User: A tyrosine sits midway along a strand of my target, an archaeal ester cyclase, and a minibinder is modelled against that strand.

Target: MIDSVERKIFSLIDENKAIGRKMMEAVNKQDLDALDDLLVPEYMNKQLKLQSREDLKEILRRQYKGMPDVHRTLEDIIADENSVWIKVTITGTHTGEYRGIAPTGKKYVMEAVPHYRIVDGKIVEGWSVWNPLDLFKQLGVIEYNGFPDEIIQPI

Starting binder: MRRKNAFFIYGDFLSLDALFEILDELEEEYDPDEVILYLVTKDGYIVFRNADEFREWLRRLRQ

A model of the two together, with the target as the first chain:
């Protein structure tokens, strides 16, 4: 017999997965007002130095400005009773200014894994695995040139 | 010179703020002493022997 605690945990897992899907849907629609239903006002992201839900909206607005066709394809989703991990492929074209980078016109493909901590059905904290240097390389603004034995002269 | 991770940074597309952000992201993955940085523009290039040297140079431009 499955006890009632196990049934409660499975229900939270399904709810937390649904929150993760709704988050990706809102971001893909560029519907930042929908974040008010998903995140607490004091949403925190130490990695990005965000201290509020409004700070996250501003980061997203900057992304939409530089990359108005940005899209997150949901590849996989895993949750427990307190959190959700979402694997996404992020695609788009760099056609506007983004983080001080003038538009390059380049297409990009990135993988990312956002994680959200969830309390009482609301996202309270976020963190993400992604590689910003890979994005910069795809945009052509940096180049990794390995481990040279001497100072290299650029061409 | 000890072997370091070499990065070319193509500055013609980049604001000063973007150069700081690129440096911040490099330092998330690399120790400041593990990198050598080439800031490349249409007019030539500048070599920075570590990330701290580049950051200090950028700070002087902001002043």

How does it sit?

Model: Its first strand pairs with target residues V141 to G146, including that tyrosine, Y144. Its helix lies against L133 and F136. Here, positions up to 63 are the binder's, and higher ones the target's. All structures and binding outcomes come from computational prediction, with nothing measured.

User: Loop residue K4 grazes F147, and helix residue L26 rests on L133. Would K4L with L26K strengthen the grip?

Model: No, the predicted grip is far weaker, with no reliable pose. A charge against greasy L133 may be responsible, though the mutations aren't separated.

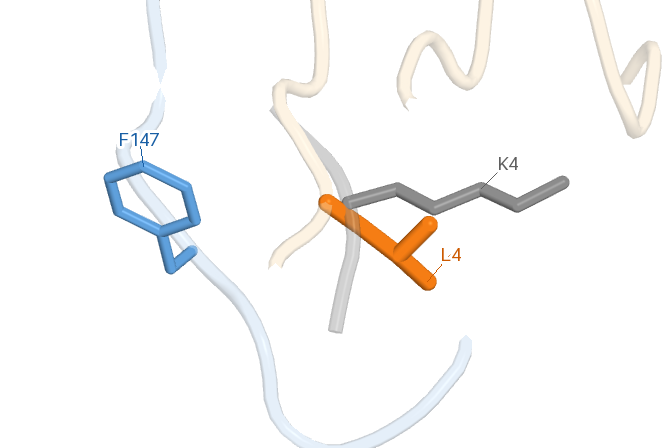
K4L overlaid on the earlier pose near F147, with the old side chain gray, the new one orange and target residues blue. Each close-up shows one of several predicted models, with close polar atoms joined by dashes; the discussion ignores those that don't recur across predictions.

User: R3 touches F147, hydrogen-bonds to its backbone and forms a salt bridge with D149. Is R3E enhancing, neutral or detrimental?

Model: Neutral, as predicted. E3 makes no lasting contact, and Y10 loses its hydrogen bond to E143, so the arginine's interactions seem dispensable. The starting design stays.

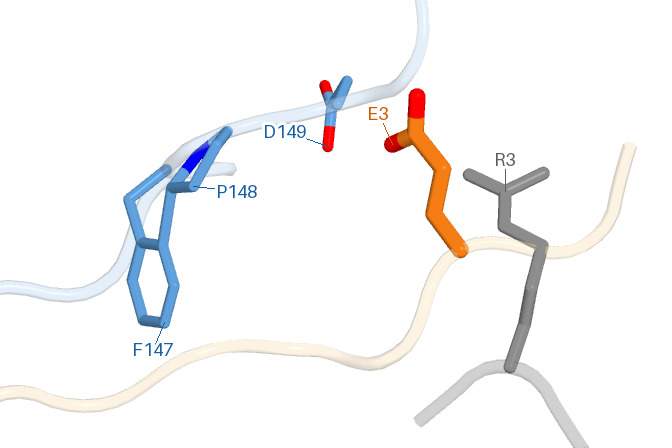
R3E beside F147, P148 and D149.

User: A6 pairs with the backbone of N145 and G146, E21 forms a salt bridge with R99, and I22 contacts F136 and I142. What do A6D, E21T and I22A do together?

Model: They greatly loosen the predicted interaction, leaving no dependable pose. Crowding the strand with a charge, removing the salt bridge or shrinking a hydrophobic contact could each contribute.

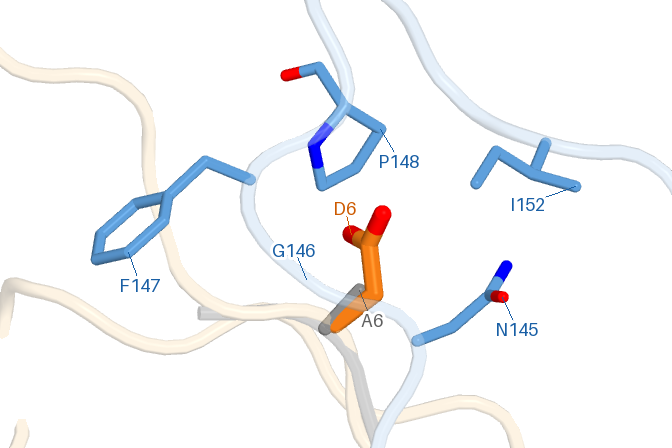
A6D overlaid on the earlier pose near N145, G146 and P148.

User: Loop residue L14 touches I101 and V141, E21 pairs with R99, and Y45, on the third strand, contacts Q153 and P154. True or false: L14K, E21T and Y45F would cost binding.

Model: True, predicted binding falls. K14 shifts toward E97 and G100, T21 touches R99 and F136 without a salt bridge, and F45 disengages. Lysine probably suits the hydrophobic patch poorly, but all three share suspicion.

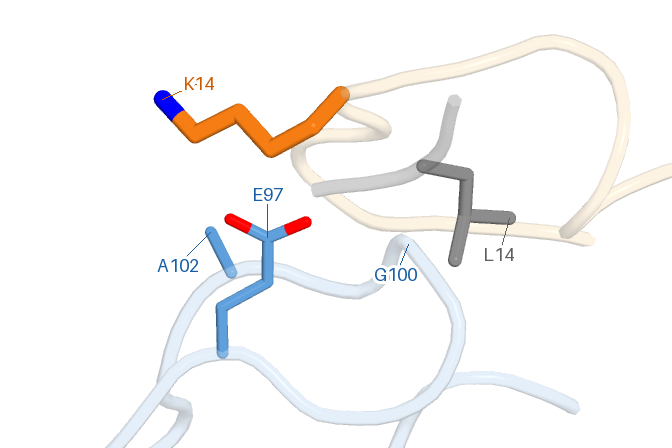
L14K near E97, G100 and A102, with the old binder overlaid on the new pose.

User: Along the first strand, N5 hydrogen-bonds to Y144, A6 pairs with N145 and G146, and Y10 contacts V141, I142 and E143. Would a variant with N5Q, A6S and Y10Q be preferred?

Model: No, neither design is predicted to bind better, so the start stays. Q5 bonds to the G146 and F147 backbone, S6 only brushes the target, and Q10 keeps pairing with V141. The new bonds may offset the losses.

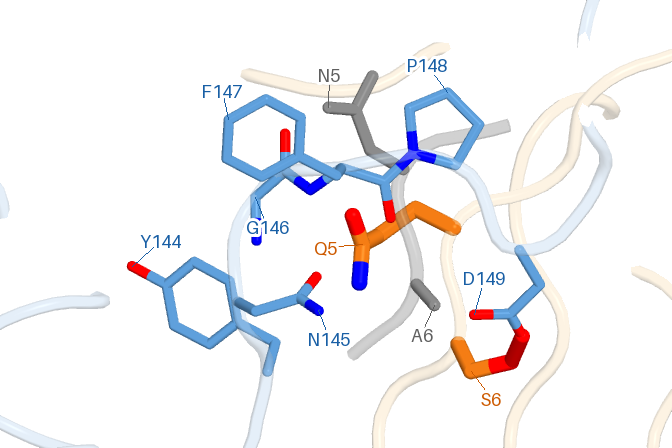
N5Q and A6S beside the target stretch from Y144 to D149.

User: F8 pairs with E143 and touches N145, I152 and P154, while A18 in the helix touches G100. Would F8K with A18M be worth keeping?

Model: Yes, predicted binding improves, making this the best design so far. K8 keeps the pairing and adds a hydrogen bond with N145, though it leaves I152 and P154. M18 reaches R99, I101 and F136. Methionine plausibly fills a gap, and lysine may suit acidic E143, but neither is tested alone.

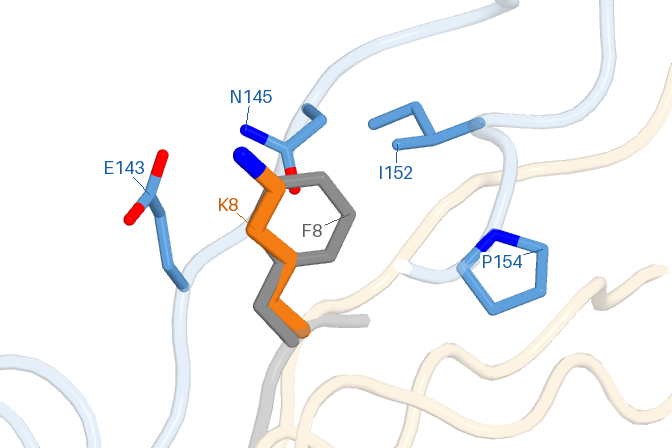
F8K among E143, N145, I152 and P154.

User: Y10 pairs with V141 and hydrogen-bonds to E143. Would Y10K strengthen the grip on that background?

Model: No, the predicted grip weakens sharply. K10 still pairs with V141, but the E143 bond goes, and K8 loses contacts with E143 and N145. Since glutamine was tolerated in an earlier combination, the trouble may be a second positive charge near K8.

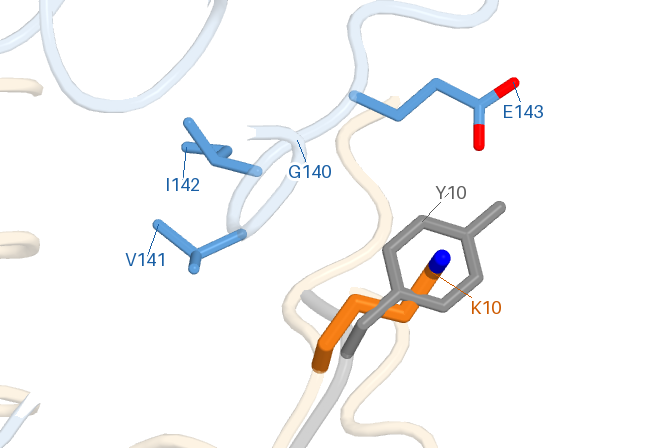
Y10K beside V141, I142 and E143.

User: F7, in the first strand, lies against I142 and Y144. How would you classify F7D?

Model: Strongly detrimental in the prediction, with no trustworthy pose. A small, charged aspartate is probably a poor cover for those hydrophobic surfaces.

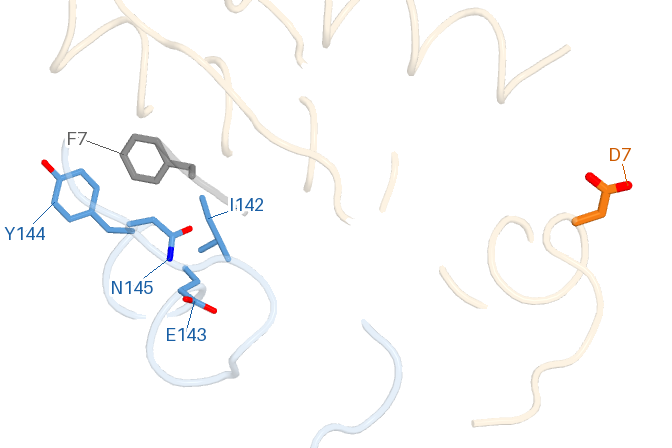
F7D overlaid on the earlier pose near I142 and Y144.

User: A6 pairs with N145 and G146 and touches P148, and Y45 contacts I152 and P154. What do A6L and Y45E do?

Model: They loosen the modelled interaction. L6 keeps only N145, E45 has no stable contact, and K8 loses N145. Leucine may be too bulky here, or glutamate may fail to replace the ring's packing.

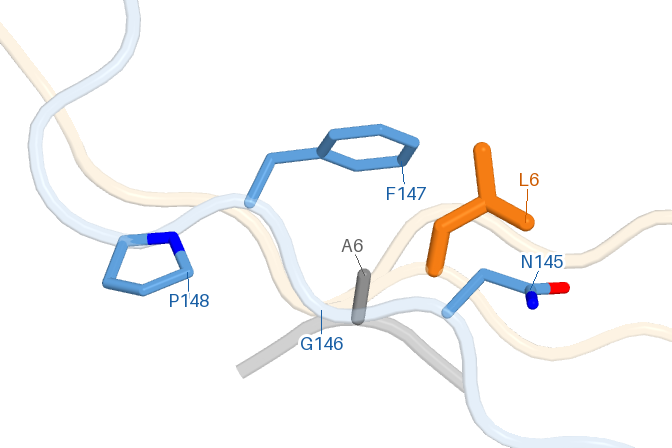
A6L beside N145, G146 and P148.

User: E25, on the helix, touches P132 and L133. True or false: E25Y would cost binding.

Model: False, predicted binding rises, and this becomes the best design so far. Y25 keeps both contacts, adds F136 and hydrogen-bonds to R99. Tyrosine seems to suit a hydrophobic patch with a polar rim, offering a ring for one and a hydroxyl for the other.

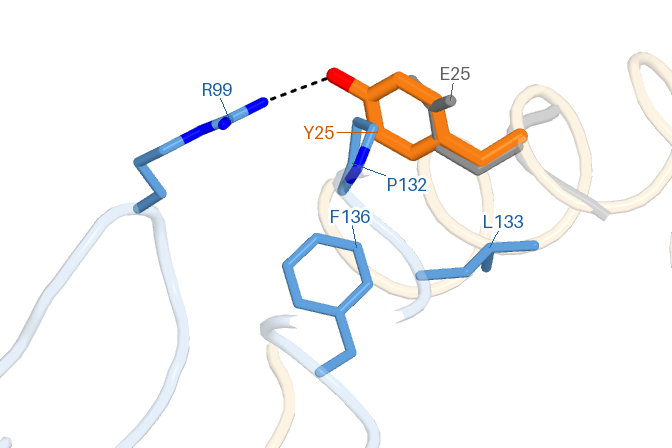
E25Y among R99, P132, L133 and F136.

User: Now R3 touches F147, F7 touches Y144, and loop residue S15 bonds to G100 through its backbone. Would R3Q, F7W and S15A be preferred?

Model: Yes, the variant is predicted to bind better, so all three carry forward. Q3 and A15 keep the old contacts, while W7 spans K137, I142, E143 and Y144, and V47 now meets I151. The larger ring is the likeliest contributor, although this step doesn't isolate it.

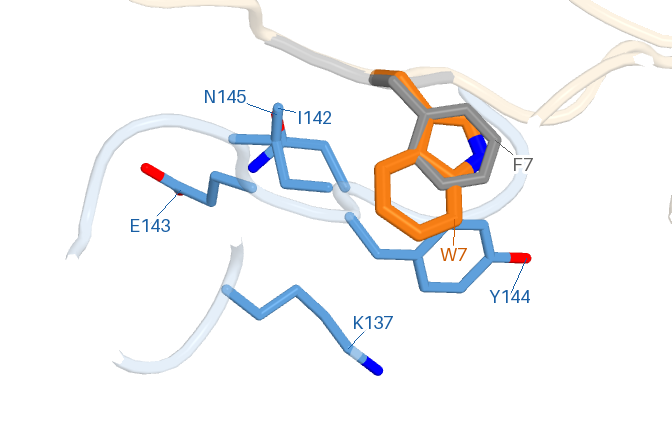
F7W among K137, I142, E143 and Y144.

User: L14 still touches I101 and V141, and E21 still pairs with R99. Would L14K with E21S be worth keeping?

Model: No, predicted binding drops steeply, and no pose is reliable. As in the earlier step with L14K, a hydrophobic contact and a salt bridge are removed together, so their shares remain unknown.

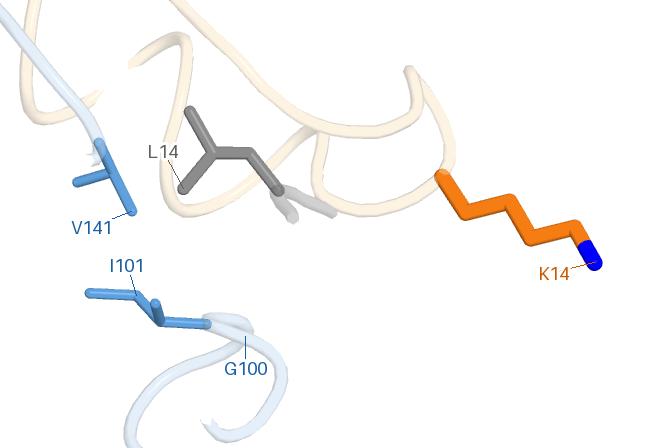
L14K overlaid on the earlier pose near G100, I101 and V141.

User: N5 hydrogen-bonds to Y144 and touches F147. M1, at the terminus, and L37, in the second strand, have no lasting target contact. Would M1S, N5L and L37A strengthen the grip?

Model: No, the modelled grip is much weaker, without a convincing pose. Leucine cannot make asparagine's side-chain hydrogen bond, and L37A might disturb the binder's own fold.

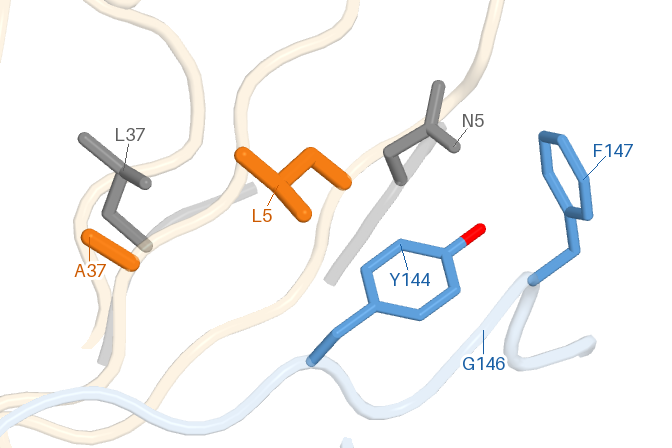
N5L and L37A overlaid on the earlier pose, with Y144, G146 and F147.

User: How would you classify N5L alone, at that same contact with Y144 and F147?

Model: Detrimental in the prediction, though less severely. L5 touches Y144 but loses the hydrogen bond and F147. A polar amide appears useful here, which also fits the earlier tolerance of glutamine.

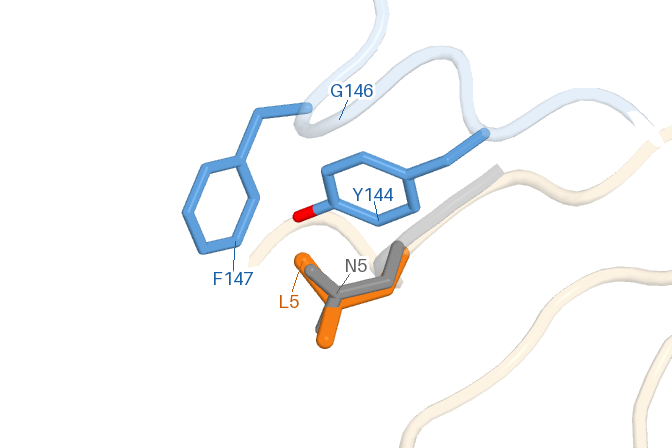
N5L beside Y144, G146 and F147.

User: E34 sits in a loop with no regular target contact. What does E34N do together with N5L at Y144?

Model: The pair greatly loosens the predicted interaction. L5 again touches only Y144, N34 stays unengaged, and Y45 and V47 lose their packing with I152 and I151. The contacts don't clearly explain the extra drop.

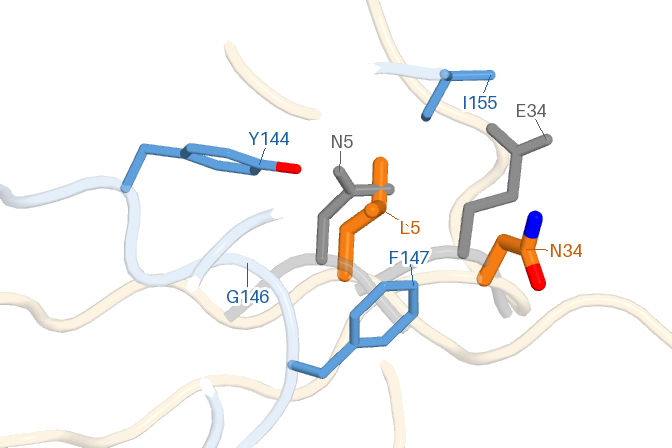
N5L and E34N, with Y144, F147 and I155.

User: Loop residue F13 bonds to the A102 backbone and touches A102, T104 and V141. True or false: F13L would cost binding.

Model: False, predicted binding is retained, without a gain, so F13 stays. L13 keeps the backbone bond and V141, which may be enough in this background.

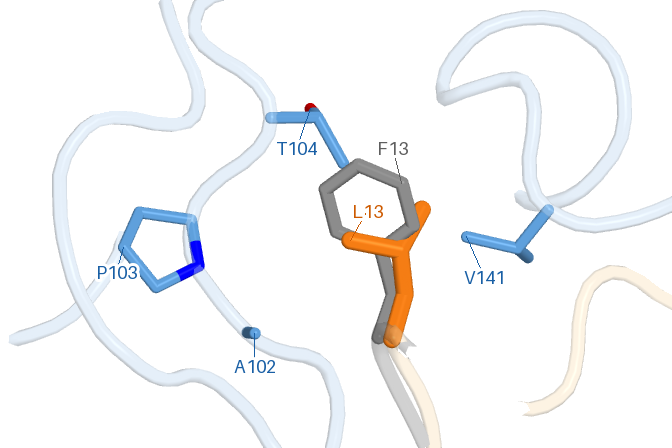
F13L beside A102, T104 and V141.

User: Would N5L and F13L together, changing the contacts at Y144 and around A102, be preferred?

Model: No, the best design so far is predicted to bind far better. L5 lacks the hydrogen bond, L13 lacks T104, and Y38 and Y45 lose packing with I152. Trimming contacts at both ends of the strand may cost more than trimming either.

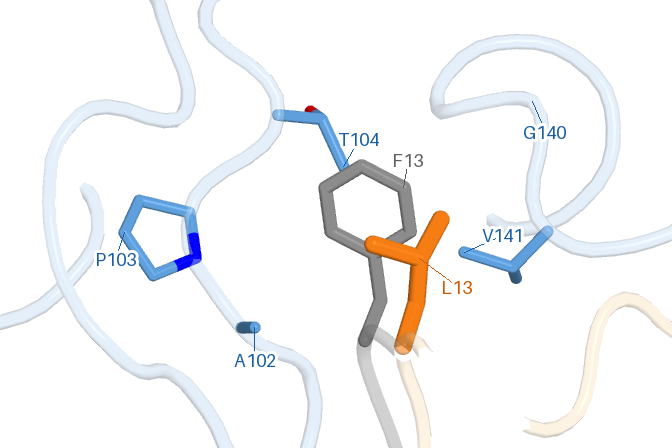
F13L in the double variant, near A102, T104 and V141.

User: W7 spans K137, I142, E143 and Y144. Would W7V be worth keeping?

Model: No, predicted binding declines sharply. V7 reaches only Y144, and N5 loses both Y144 and F147. Valine is hydrophobic and favors strands, so the missing ingredient is probably the ring's breadth.

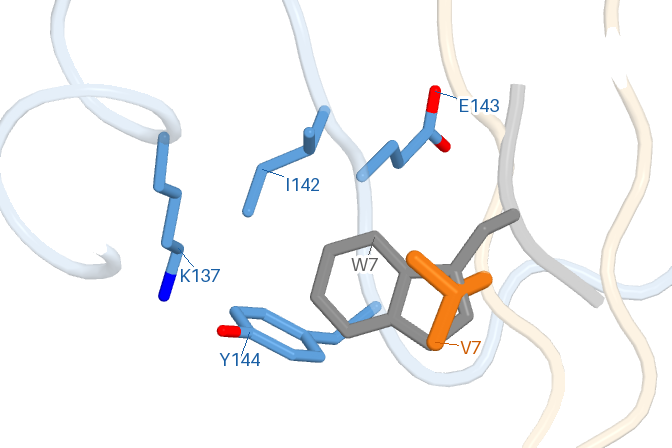
W7V among K137, I142, E143 and Y144.

User: Which design comes out best overall?

Model: The one carrying R3Q, F7W, F8K, S15A, A18M and E25Y. Its modelled interface is confident, and its predicted binding is far better than the start's.

Final binder: MRQKNAWKIYGDFLALDMLFEILDYLEEEYDPDEVILYLVTKDGYIVFRNADEFREWLRRLRQ

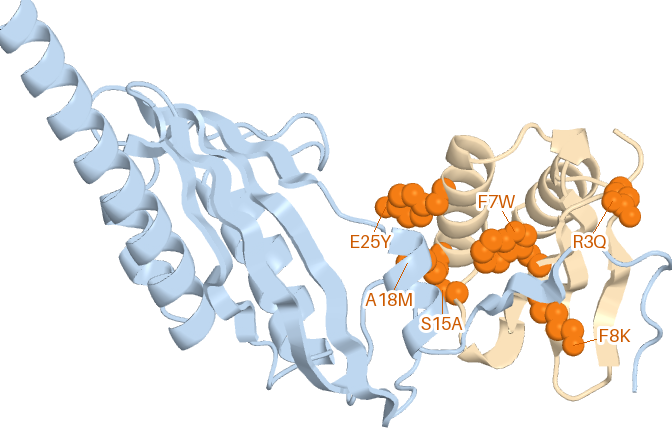
The final complex, with the target pale blue, the binder pale orange and side chains that differ from the start as orange spheres.

User: What does this target want from a binder?

Model: The predictions favor a strand paired with V141 to G146 through binder positions 6, 8 and 10. They favor a large aromatic at 7, covering I142 and Y144, and a polar amide at 5. On the helix, they favor tyrosine at 25, linking the patch around F136 to R99.

Evidence from combined mutations is less certain, but supports lysine at 8 with methionine at 18, a small residue at 6, hydrophobic side chains at 14, 22 and 26, glutamate at 21 facing R99, and tyrosine at 45. Positions 3 and 13 appear more forgiving.

The predictions argue against a small or acidic residue at 7, leucine at 5, lysine at 10 alongside K8, and, more tentatively, charges facing I101 or L133.